# Mutating a nanobody against a PsbP C-terminal domain-containing protein

The target is a bacterial PsbP C-terminal domain-containing protein.

Target sequence: MKNIILLWPFLLLACSGQSSEQTPETRRSDSSAGSLTWEAPAGWVEESPSSPMRKAQFSLPRAENDTEDGSVVLFHFPGGGSAQANLQRWYGQFKQPDGRSSADVADIKQSTVNGLKQTTVELTGTFLFKQNMMSQNATEKPNFKMLAAVIETNSGPWFVKCVGPEKTVGKWQSSFDEFLATLKM

Starting nanobody, numbered sequentially like the target: QVQLVETGGGLVQAGGSLRLSCAASGRTSSLKYMAWFRQAPGTEREFVALISIDGRTDYADSVKGRFVISRDNDKNMAYLQMNSLKSEDTAIYYCGALKYDGGFSDDVEDNVDYWGQGTQVTVSS

Predicted structure:
Amino acid sequence: MKNIILLWPFLLLACSGQSSEQTPETRRSDSSAGSLTWEAPAGWVEESPSSPMRKAQFSLPRAENDTEDGSVVLFHFPGGGSAQANLQRWYGQFKQPDGRSSADVADIKQSTVNGLKQTTVELTGTFLFKQNMMSQNATEKPNFKMLAAVIETNSGPWFVKCVGPEKTVGKWQSSFDEFLATLKM
Amino acid sequence: QVQLVETGGGLVQAGGSLRLSCAASGRTSSLKYMAWFRQAPGTEREFVALISIDGRTDYADSVKGRFVISRDNDKNMAYLQMNSLKSEDTAIYYCGALKYDGGFSDDVEDNVDYWGQGTQVTVSS
Repeated sequence: MKNIILLWPFLLLACSGQSSEQTPETRRSDSSAGSLTWEAPAGWVEESPSSPMRKAQFSLPRAENDTEDGSVVLFHFPGGGSAQANLQRWYGQFKQPDGRSSADVADIKQSTVNGLKQTTVELTGTFLFKQNMMSQNATEKPNFKMLAAVIETNSGPWFVKCVGPEKTVGKWQSSFDEFLATLKM
Repeated sequence: QVQLVETGGGLVQAGGSLRLSCAASGRTSSLKYMAWFRQAPGTEREFVALISIDGRTDYADSVKGRFVISRDNDKNMAYLQMNSLKSEDTAIYYCGALKYDGGFSDDVEDNVDYWGQGTQVTVSS
């Protein structure tokens, strides 16, 4: 059984007089336990993961007049996790200017995509940012938005979290939905 | 409450090996993960290794292939076998334990519920 090789596309270019711009190949993540794969949407800026549990990390270029970029992280803990526990943690990172709880205002949806159950959360509010866990107070960032998802897999859940200024996150919201549609085992 | 006590730290030559132990006591039945962190002078504490109750592991890139985390659930012990030690491995090593009942942060340190007091590892040239 030969052959796999073959098909390095270089051969095809030699035979054609057509000039075409090829899209980059879909980036395949390294095989992490569980083998989830994804495709980064156009315009997302890939970054080196800043924590070992982050399997992918991106910045979303800011909308005009916003002061910071959006952030997308994909992370997974081996062997564990639940959608409900992470939803509660994420709600605790936001407070509502009108005093309601973030759990009451969050927009939650469930779906199945590529055979995987997804629970998605959309939430706007004041983001409570801590620079490190030793900080006694959070820095409050008003008019922030989170788009997040828990993807249930055979190896336990995977988490996607997008946070940034509301206009910036809104600019990229359709691409976030596109990203979630690419997730598969 | 859970108490964690690290042992096995000390002075070791570069290229040598050392094994750290972490003994957990108290209400240990809910500990889903054990982890090791380290902190060198003038730096932030950094993640080293993580092991789940069913034995799945993850490592920082800087120690992958040299360090091995393991655990003995019956004895409530976690271990860190450190091989091929380098001077940059010099640090205070902390054991951490995670209950995992409040969701995961993408920063492993934020998920630690209980910390040991640390044990010094010094690697001489």

All structures and binding effects described here are predictions, not measurements.

## Trial 1: Y33T, D106P, D110E

In the starting design, our first reference, binder Tyr33 (CDR1) rests on target Phe77 and hydrogen-bonds to the Pro78 and Gly80 backbone. In CDR3, Asp106 touches target Ser51, Val73 and Phe75 and forms a salt bridge with Arg54, while Asp110 grazes Met133.

With these mutations in place, the binder appears to underperform the reference. Its placement is uncertain, and no single mutation can be blamed.

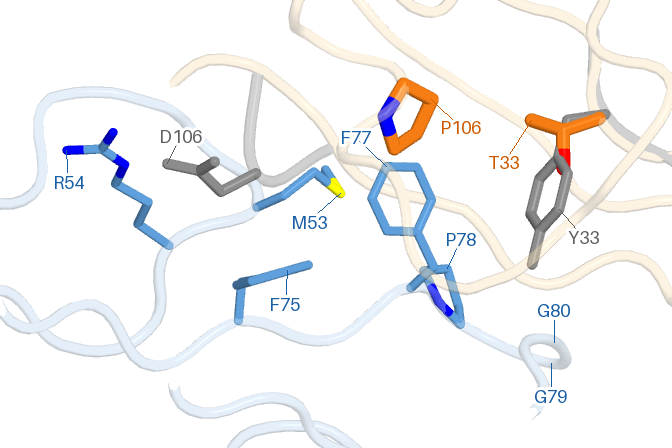
D106P and Y33T overlaid on the reference pose, with old side chains gray, new ones orange, and target residues including Arg54 and Phe77 blue. Dashes in these pictures mark polar contacts in a single prediction; some don't hold up in repeat predictions, and the text doesn't count them.

## Trial 2: L98P, E109Y, N111M

These CDR3 positions make only glancing contact: Leu98 and Asn111 with target Phe77, and Glu109 with Met133.

Carrying these mutations, the complex appears less stable than the reference. No reliable binding mode emerges, though proline might distort the base of the loop.

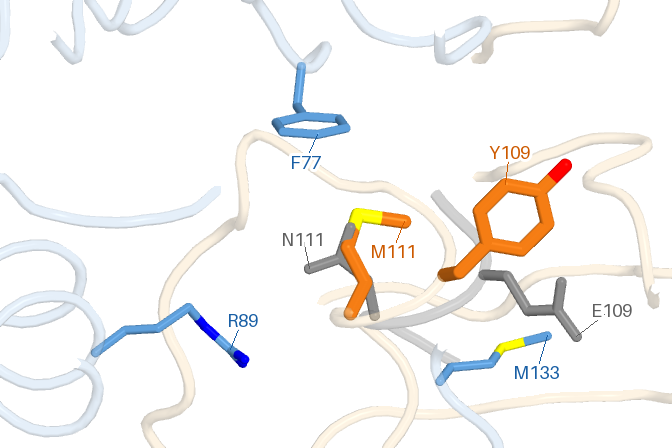
N111M and E109Y with target Phe77, Arg89 and Met133.

## Trial 3: D58S, E109P

Binder Asp58 (CDR2) lies against target Met53 and pairs with Lys55. Glu109 brushes target Met133.

Per the model, these mutations probably impair recognition of the target. The geometry is unresolved, so the cause remains open.

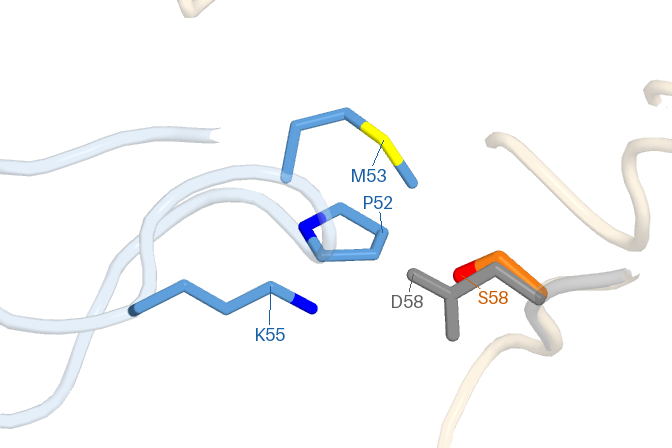
D58S overlaid on the reference pose, with target Pro52, Met53 and Lys55.

## Trial 4: F104V, S105Y, D107T

Binder Phe104 (CDR3) contacts target Phe77, Gly80, Gly81 and Phe159, and its backbone hydrogen-bonds to Asn86. Ser105 skims target Phe75, Phe77 and Arg89, and Asp107 skims Ser51.

This variant's predicted binding is weaker than that of the reference. There is no trustworthy arrangement to inspect, but branched and bulky replacements may reshape the loop.

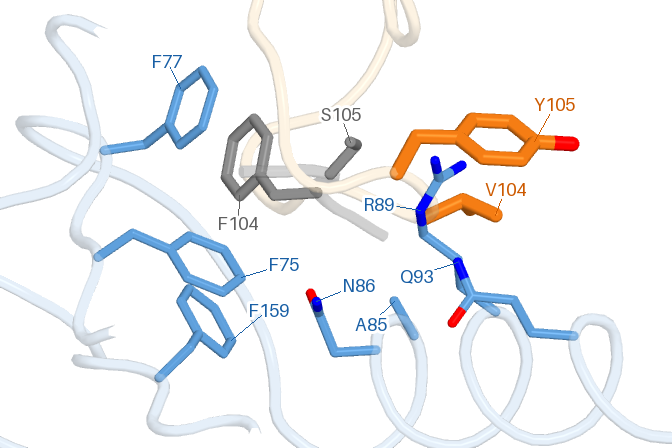
F104V and S105Y overlaid on the reference pose, with target Phe75, Phe77 and Asn86.

## Trial 5: D106Q, V108R

Binder Asp106 pairs with target Arg54, and Val108 sits against target Met53 and Phe77.

With these mutations, the binder is expected to grip the target far worse. It finds no dependable pose. Removing an acid near Arg54 while pushing arginine into a hydrophobic patch is a plausible cause.

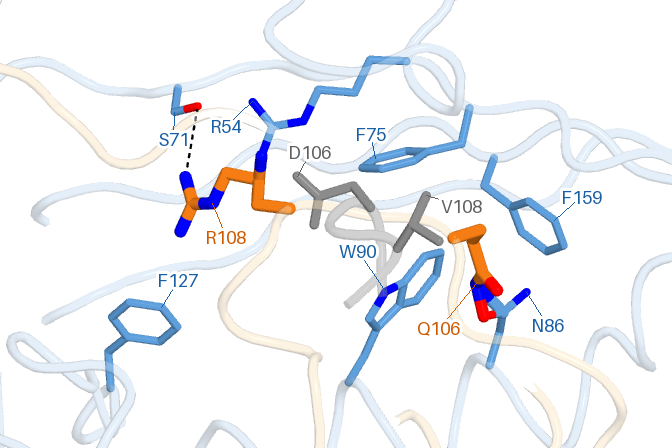
D106Q and V108R with target Arg54, Phe75 and Trp90.

## Trial 6: Y33T, R56G, F104Y

Binder Tyr33 and Phe104 both contact target Phe77, while Arg56 (CDR2) lies along Pro78 and Gly79.

This binder appears to fall far short of the reference, and its position is unclear. It shares Y33T with Trial 1, casting suspicion on that mutation without isolating it.

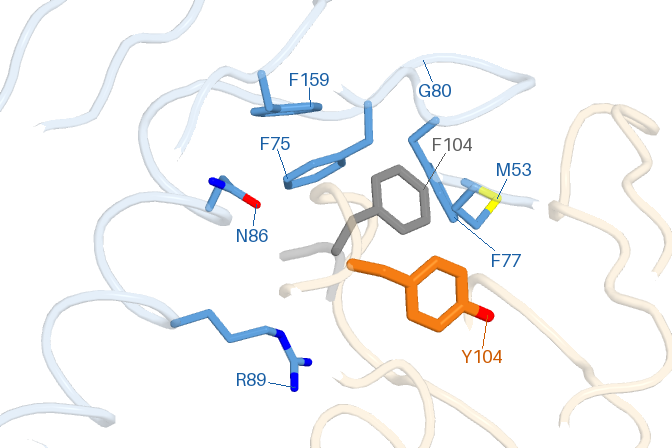
F104Y with target Phe77, Asn86 and Phe159.

## Trial 7: Y33P, G102Y

Tyr33 holds the target's Phe77–Gly80 loop, and Gly102 (CDR3) just reaches target Ala85 and Arg89.

The mutated complex appears much less stable than the reference, with no well-defined pose. Proline cannot supply tyrosine's side-chain hydrogen bonds, and replacing glycine may restrict CDR3.

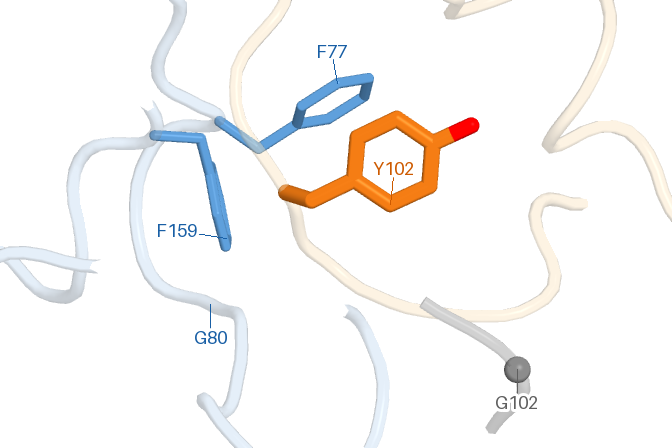
G102Y overlaid on the reference pose, with target Phe77, Gly80 and Phe159.

## Trial 8: F104L

The ring of binder Phe104 lies among target Phe77, Gly80, Gly81 and Phe159.

Per the model, F104L probably enhances recognition of the target, and the variant becomes the reference. Leucine keeps the Phe77 contact and the backbone bond to Asn86. It touches less of the target here, so contacts alone do not explain the gain; a smaller hydrophobe may fit more easily.

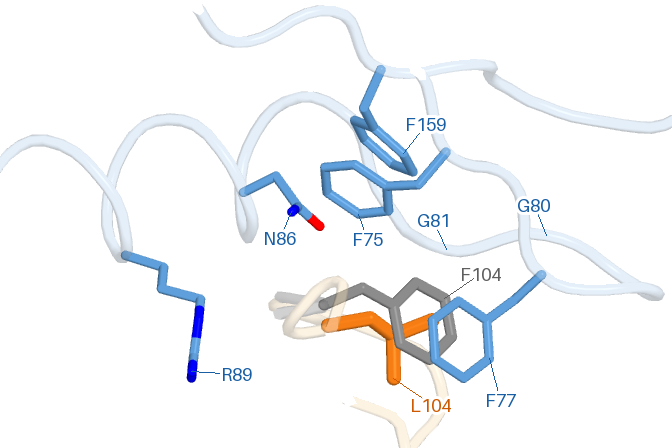
F104L with target Phe77, Asn86 and Phe159.

## Trial 9: D58V, D106P

Both binder aspartates form salt bridges: Asp58 with target Lys55, and Asp106 with Arg54.

Binding is computed to be stronger than that of the reference, so both mutations carry forward. Val58 contacts target Met53 and Pro78, although framework Phe47 leaves Met53. Pro106 keeps the backbone bond to Ser51 and lies against Arg54, Val73 and Phe75.

Nonpolar side chains probably suit these largely hydrophobic surroundings, especially as binder Asp107 takes over the Arg54 salt bridge and bonds to Ser51. D106P also featured in Trial 1, a reminder that a losing combination need not condemn each member.

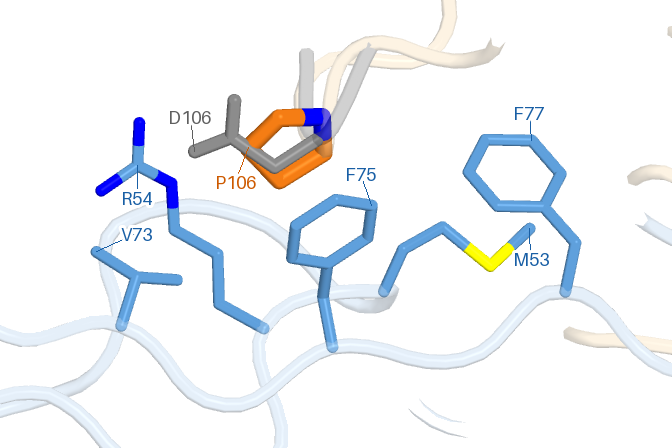
D106P with target Arg54, Val73 and Phe75.

## Trial 10: L98I, D110E, N111I

Binder Leu98 has no persistent target contact, Asp110 rests on target Met133, and Asn111 grazes Phe77 and Arg89.

With these mutations, the binder is predicted to grip the target better, making it the new reference. Glu110 keeps Met133 and forms a salt bridge with Arg89, plausibly through its longer reach. Ile111 settles against Phe77, while Ile98 stays off the target. Binder Val58 gains Pro52, but Tyr100 loses Gly81 and Asp107 its Ser51 bond. Glu110 and Ile111 look like the contributors, though neither is tested alone.

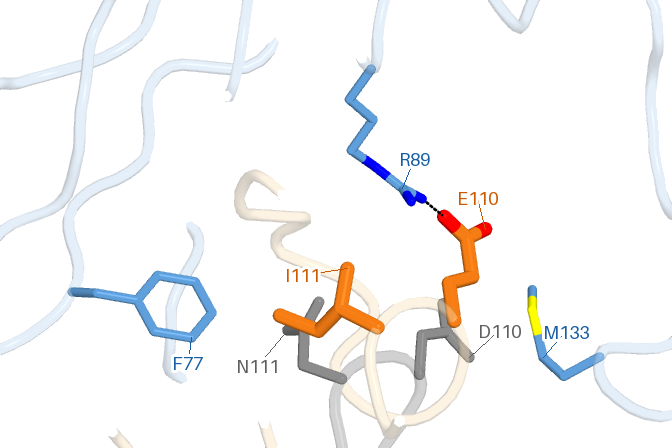
D110E and N111I with target Phe77, Arg89 and Met133.

## Trial 11: G103L, E109W

Binder Gly103 brushes the target helix at Ala85, Asn86 and Arg89, and Glu109 leans on Met133.

With both mutations in place, the binder appears to underperform the reference by a wide margin. Yet Leu103 contacts Ala85 and Arg89, Trp109 contacts Asn132 and Met133, and binder Arg45 and Trp115 reach Met133 as Glu110 leaves it. The added contacts do not explain the loss; strain from replacing glycine might.

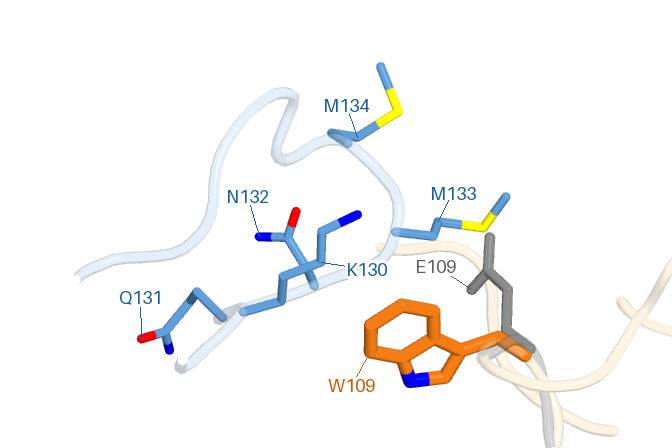
E109W with target Asn132, Met133 and Met134.

## Trial 12: Y33L

Binder Tyr33 lays its ring on target Phe77 and hydrogen-bonds to the Pro78 and Gly80 backbone.

Carrying Y33L, the complex appears less stable than the reference. Leucine still touches Phe77 but makes no hydrogen bonds. This isolated change suggests that a hydrophobic contact alone is not enough here.

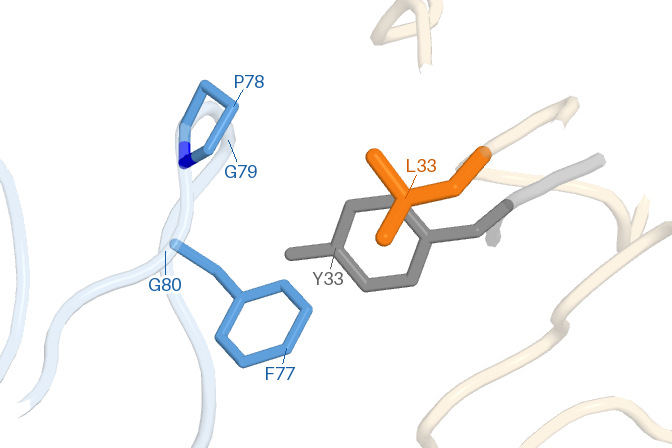
Y33L with the target's Phe77–Gly80 loop.

## Trial 13: Y33F, Y59V, L104Y

Tyr33 anchors the same target loop, Tyr59 (CDR2) skims target Pro52, and Leu104 here contacts Phe77, Gly81 and Phe159.

Per the model, these mutations probably impair recognition. Phe33 touches Phe77 and Pro78 but lacks hydrogen bonds, Val59 remains peripheral, and Tyr104 gains a bond to the Gly80 backbone. Losing the hydroxyl at 33 and restoring a ring at 104 could both contribute.

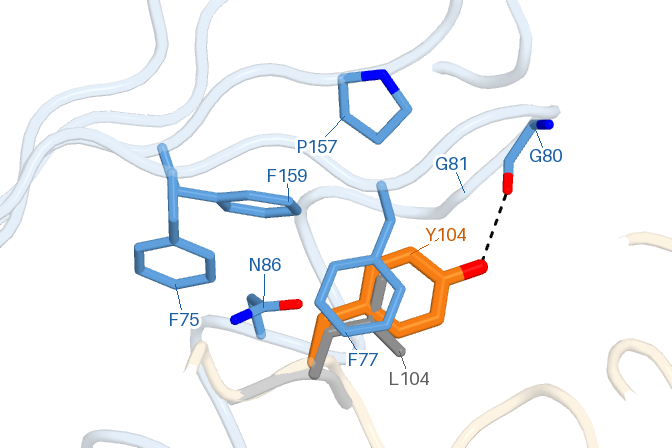
L104Y with target Phe77, Gly80 and Phe159.

## Trial 14: Y59R, G102D, D107P

Binder Tyr59 and Gly102 lightly touch target Pro52 and Arg89, respectively. Asp107 pairs with Arg54.

Predicted binding is far weaker than that of the reference, and the modelled placement is unreliable. Proline cannot pair with Arg54, and the other mutations may add to the cost.

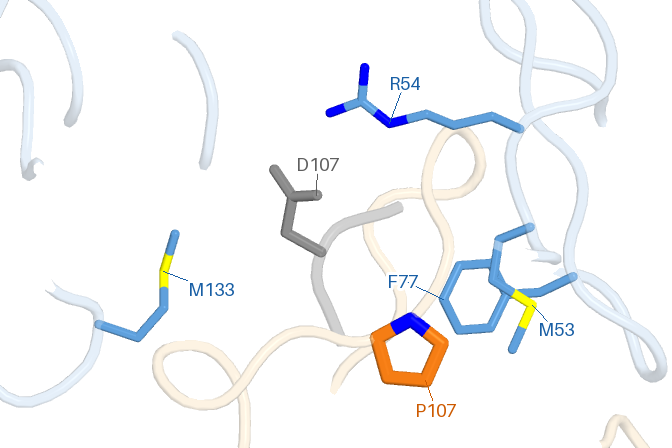
D107P overlaid on the reference pose, with target Met53, Arg54 and Phe77.

## Trial 15: R56G, Y100K, D113A

Binder Arg56 rests on target Pro78. Tyr100 and Asp113, in CDR3, have no lasting target contact.

With these mutations, the binder is expected to grip the target better, and it replaces the reference. Gly56 only grazes Pro78, while Lys100 and Ala113 stay clear. Binder Lys32 (CDR1) now lies against Gly79, so the benefit may be indirect, through loop positioning.

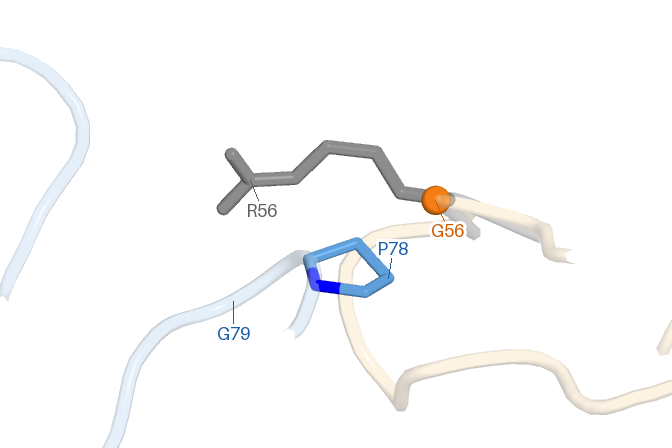
R56G with target Pro78 and Gly79.

## Trial 16: T57N, G103D

Binder Thr57 (CDR2) brushes target Pro78, and Gly103 lies close to Ala85, Asn86 and Arg89.

This binder appears to fall well behind the reference. Asn57 remains marginal, while Asp103 presses against the helix and forms a salt bridge with Arg89. As in Trial 11, contacts grow to no avail, suggesting that position 103 needs glycine's small size or backbone freedom.

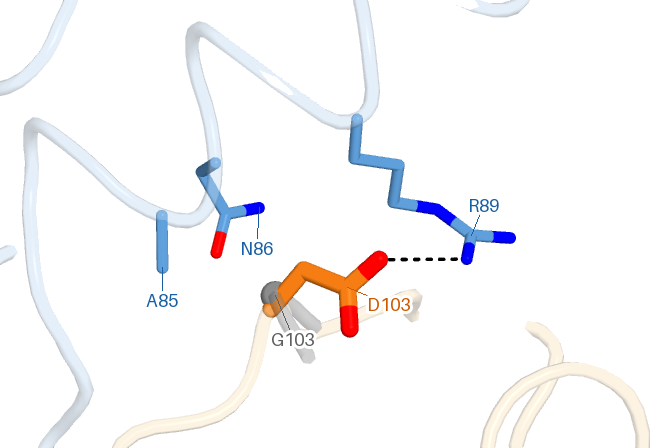
G103D with target Ala85, Asn86 and Arg89.

## Trial 17: L50N, S52G, L104N

Binder Leu50 (CDR2) and Leu104 both contact target Phe77, while Ser52 skims Pro78.

Carrying these mutations, the complex appears far less stable than the reference. Asn50 scarcely reaches Phe77, Gly52 makes no lasting contact, and binder Lys32 lets go of Gly79. Asn104 touches Phe77 and Phe159, but polar amides are probably poor substitutes for leucine beside these rings.

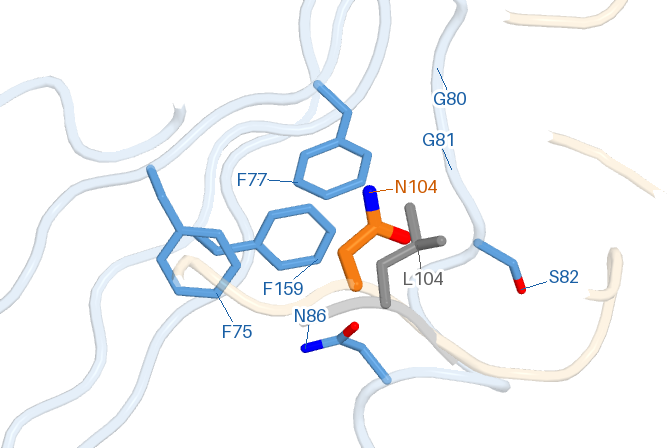
L104N with target Phe77, Asn86 and Phe159.

## The best design

The Trial 15 design has a confidently modelled interface and is predicted to bind far better than the start. It carries R56G, D58V, L98I, Y100K, F104L, D106P, D110E, N111I and D113A.

Final sequence: QVQLVETGGGLVQAGGSLRLSCAASGRTSSLKYMAWFRQAPGTEREFVALISIDGGTVYADSVKGRFVISRDNDKNMAYLQMNSLKSEDTAIYYCGAIKKDGGLSPDVEEIVAYWGQGTQVTVSS

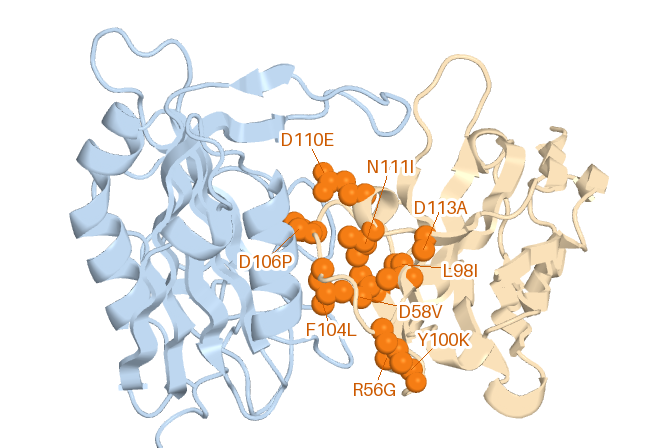
The final complex, with the target pale blue, the binder pale orange and mutated side chains as orange spheres.

## What this target wants

The predictions favor a hydrophobic enclosure around target Phe77, built from binder Tyr33, Leu50, Leu104, Val108 and Ile111. Position 104 does better with leucine than phenylalanine. Binder Phe47, Val58 and Pro106 extend the nonpolar surface over the region of target Pro52, Met53 and Phe75.

Polar contacts surround this core. Binder Tyr33 and Lys32 hydrogen-bond to the target's Pro78–Gly80 backbone, and the backbones of Leu104 and Pro106 bond to Asn86 and Ser51. Acidic side chains at binder 107 and 110 meet target Arg54 and Arg89, while Glu109 and Glu110 rest on Met133.

The predictions disfavor replacing Tyr33. With less certainty, since these mutations came in combinations, they also disfavor polar or charged substitutions at 50, 104 and 108, removing the acid at 107, and replacing Gly102 or Gly103, even when doing so adds contacts.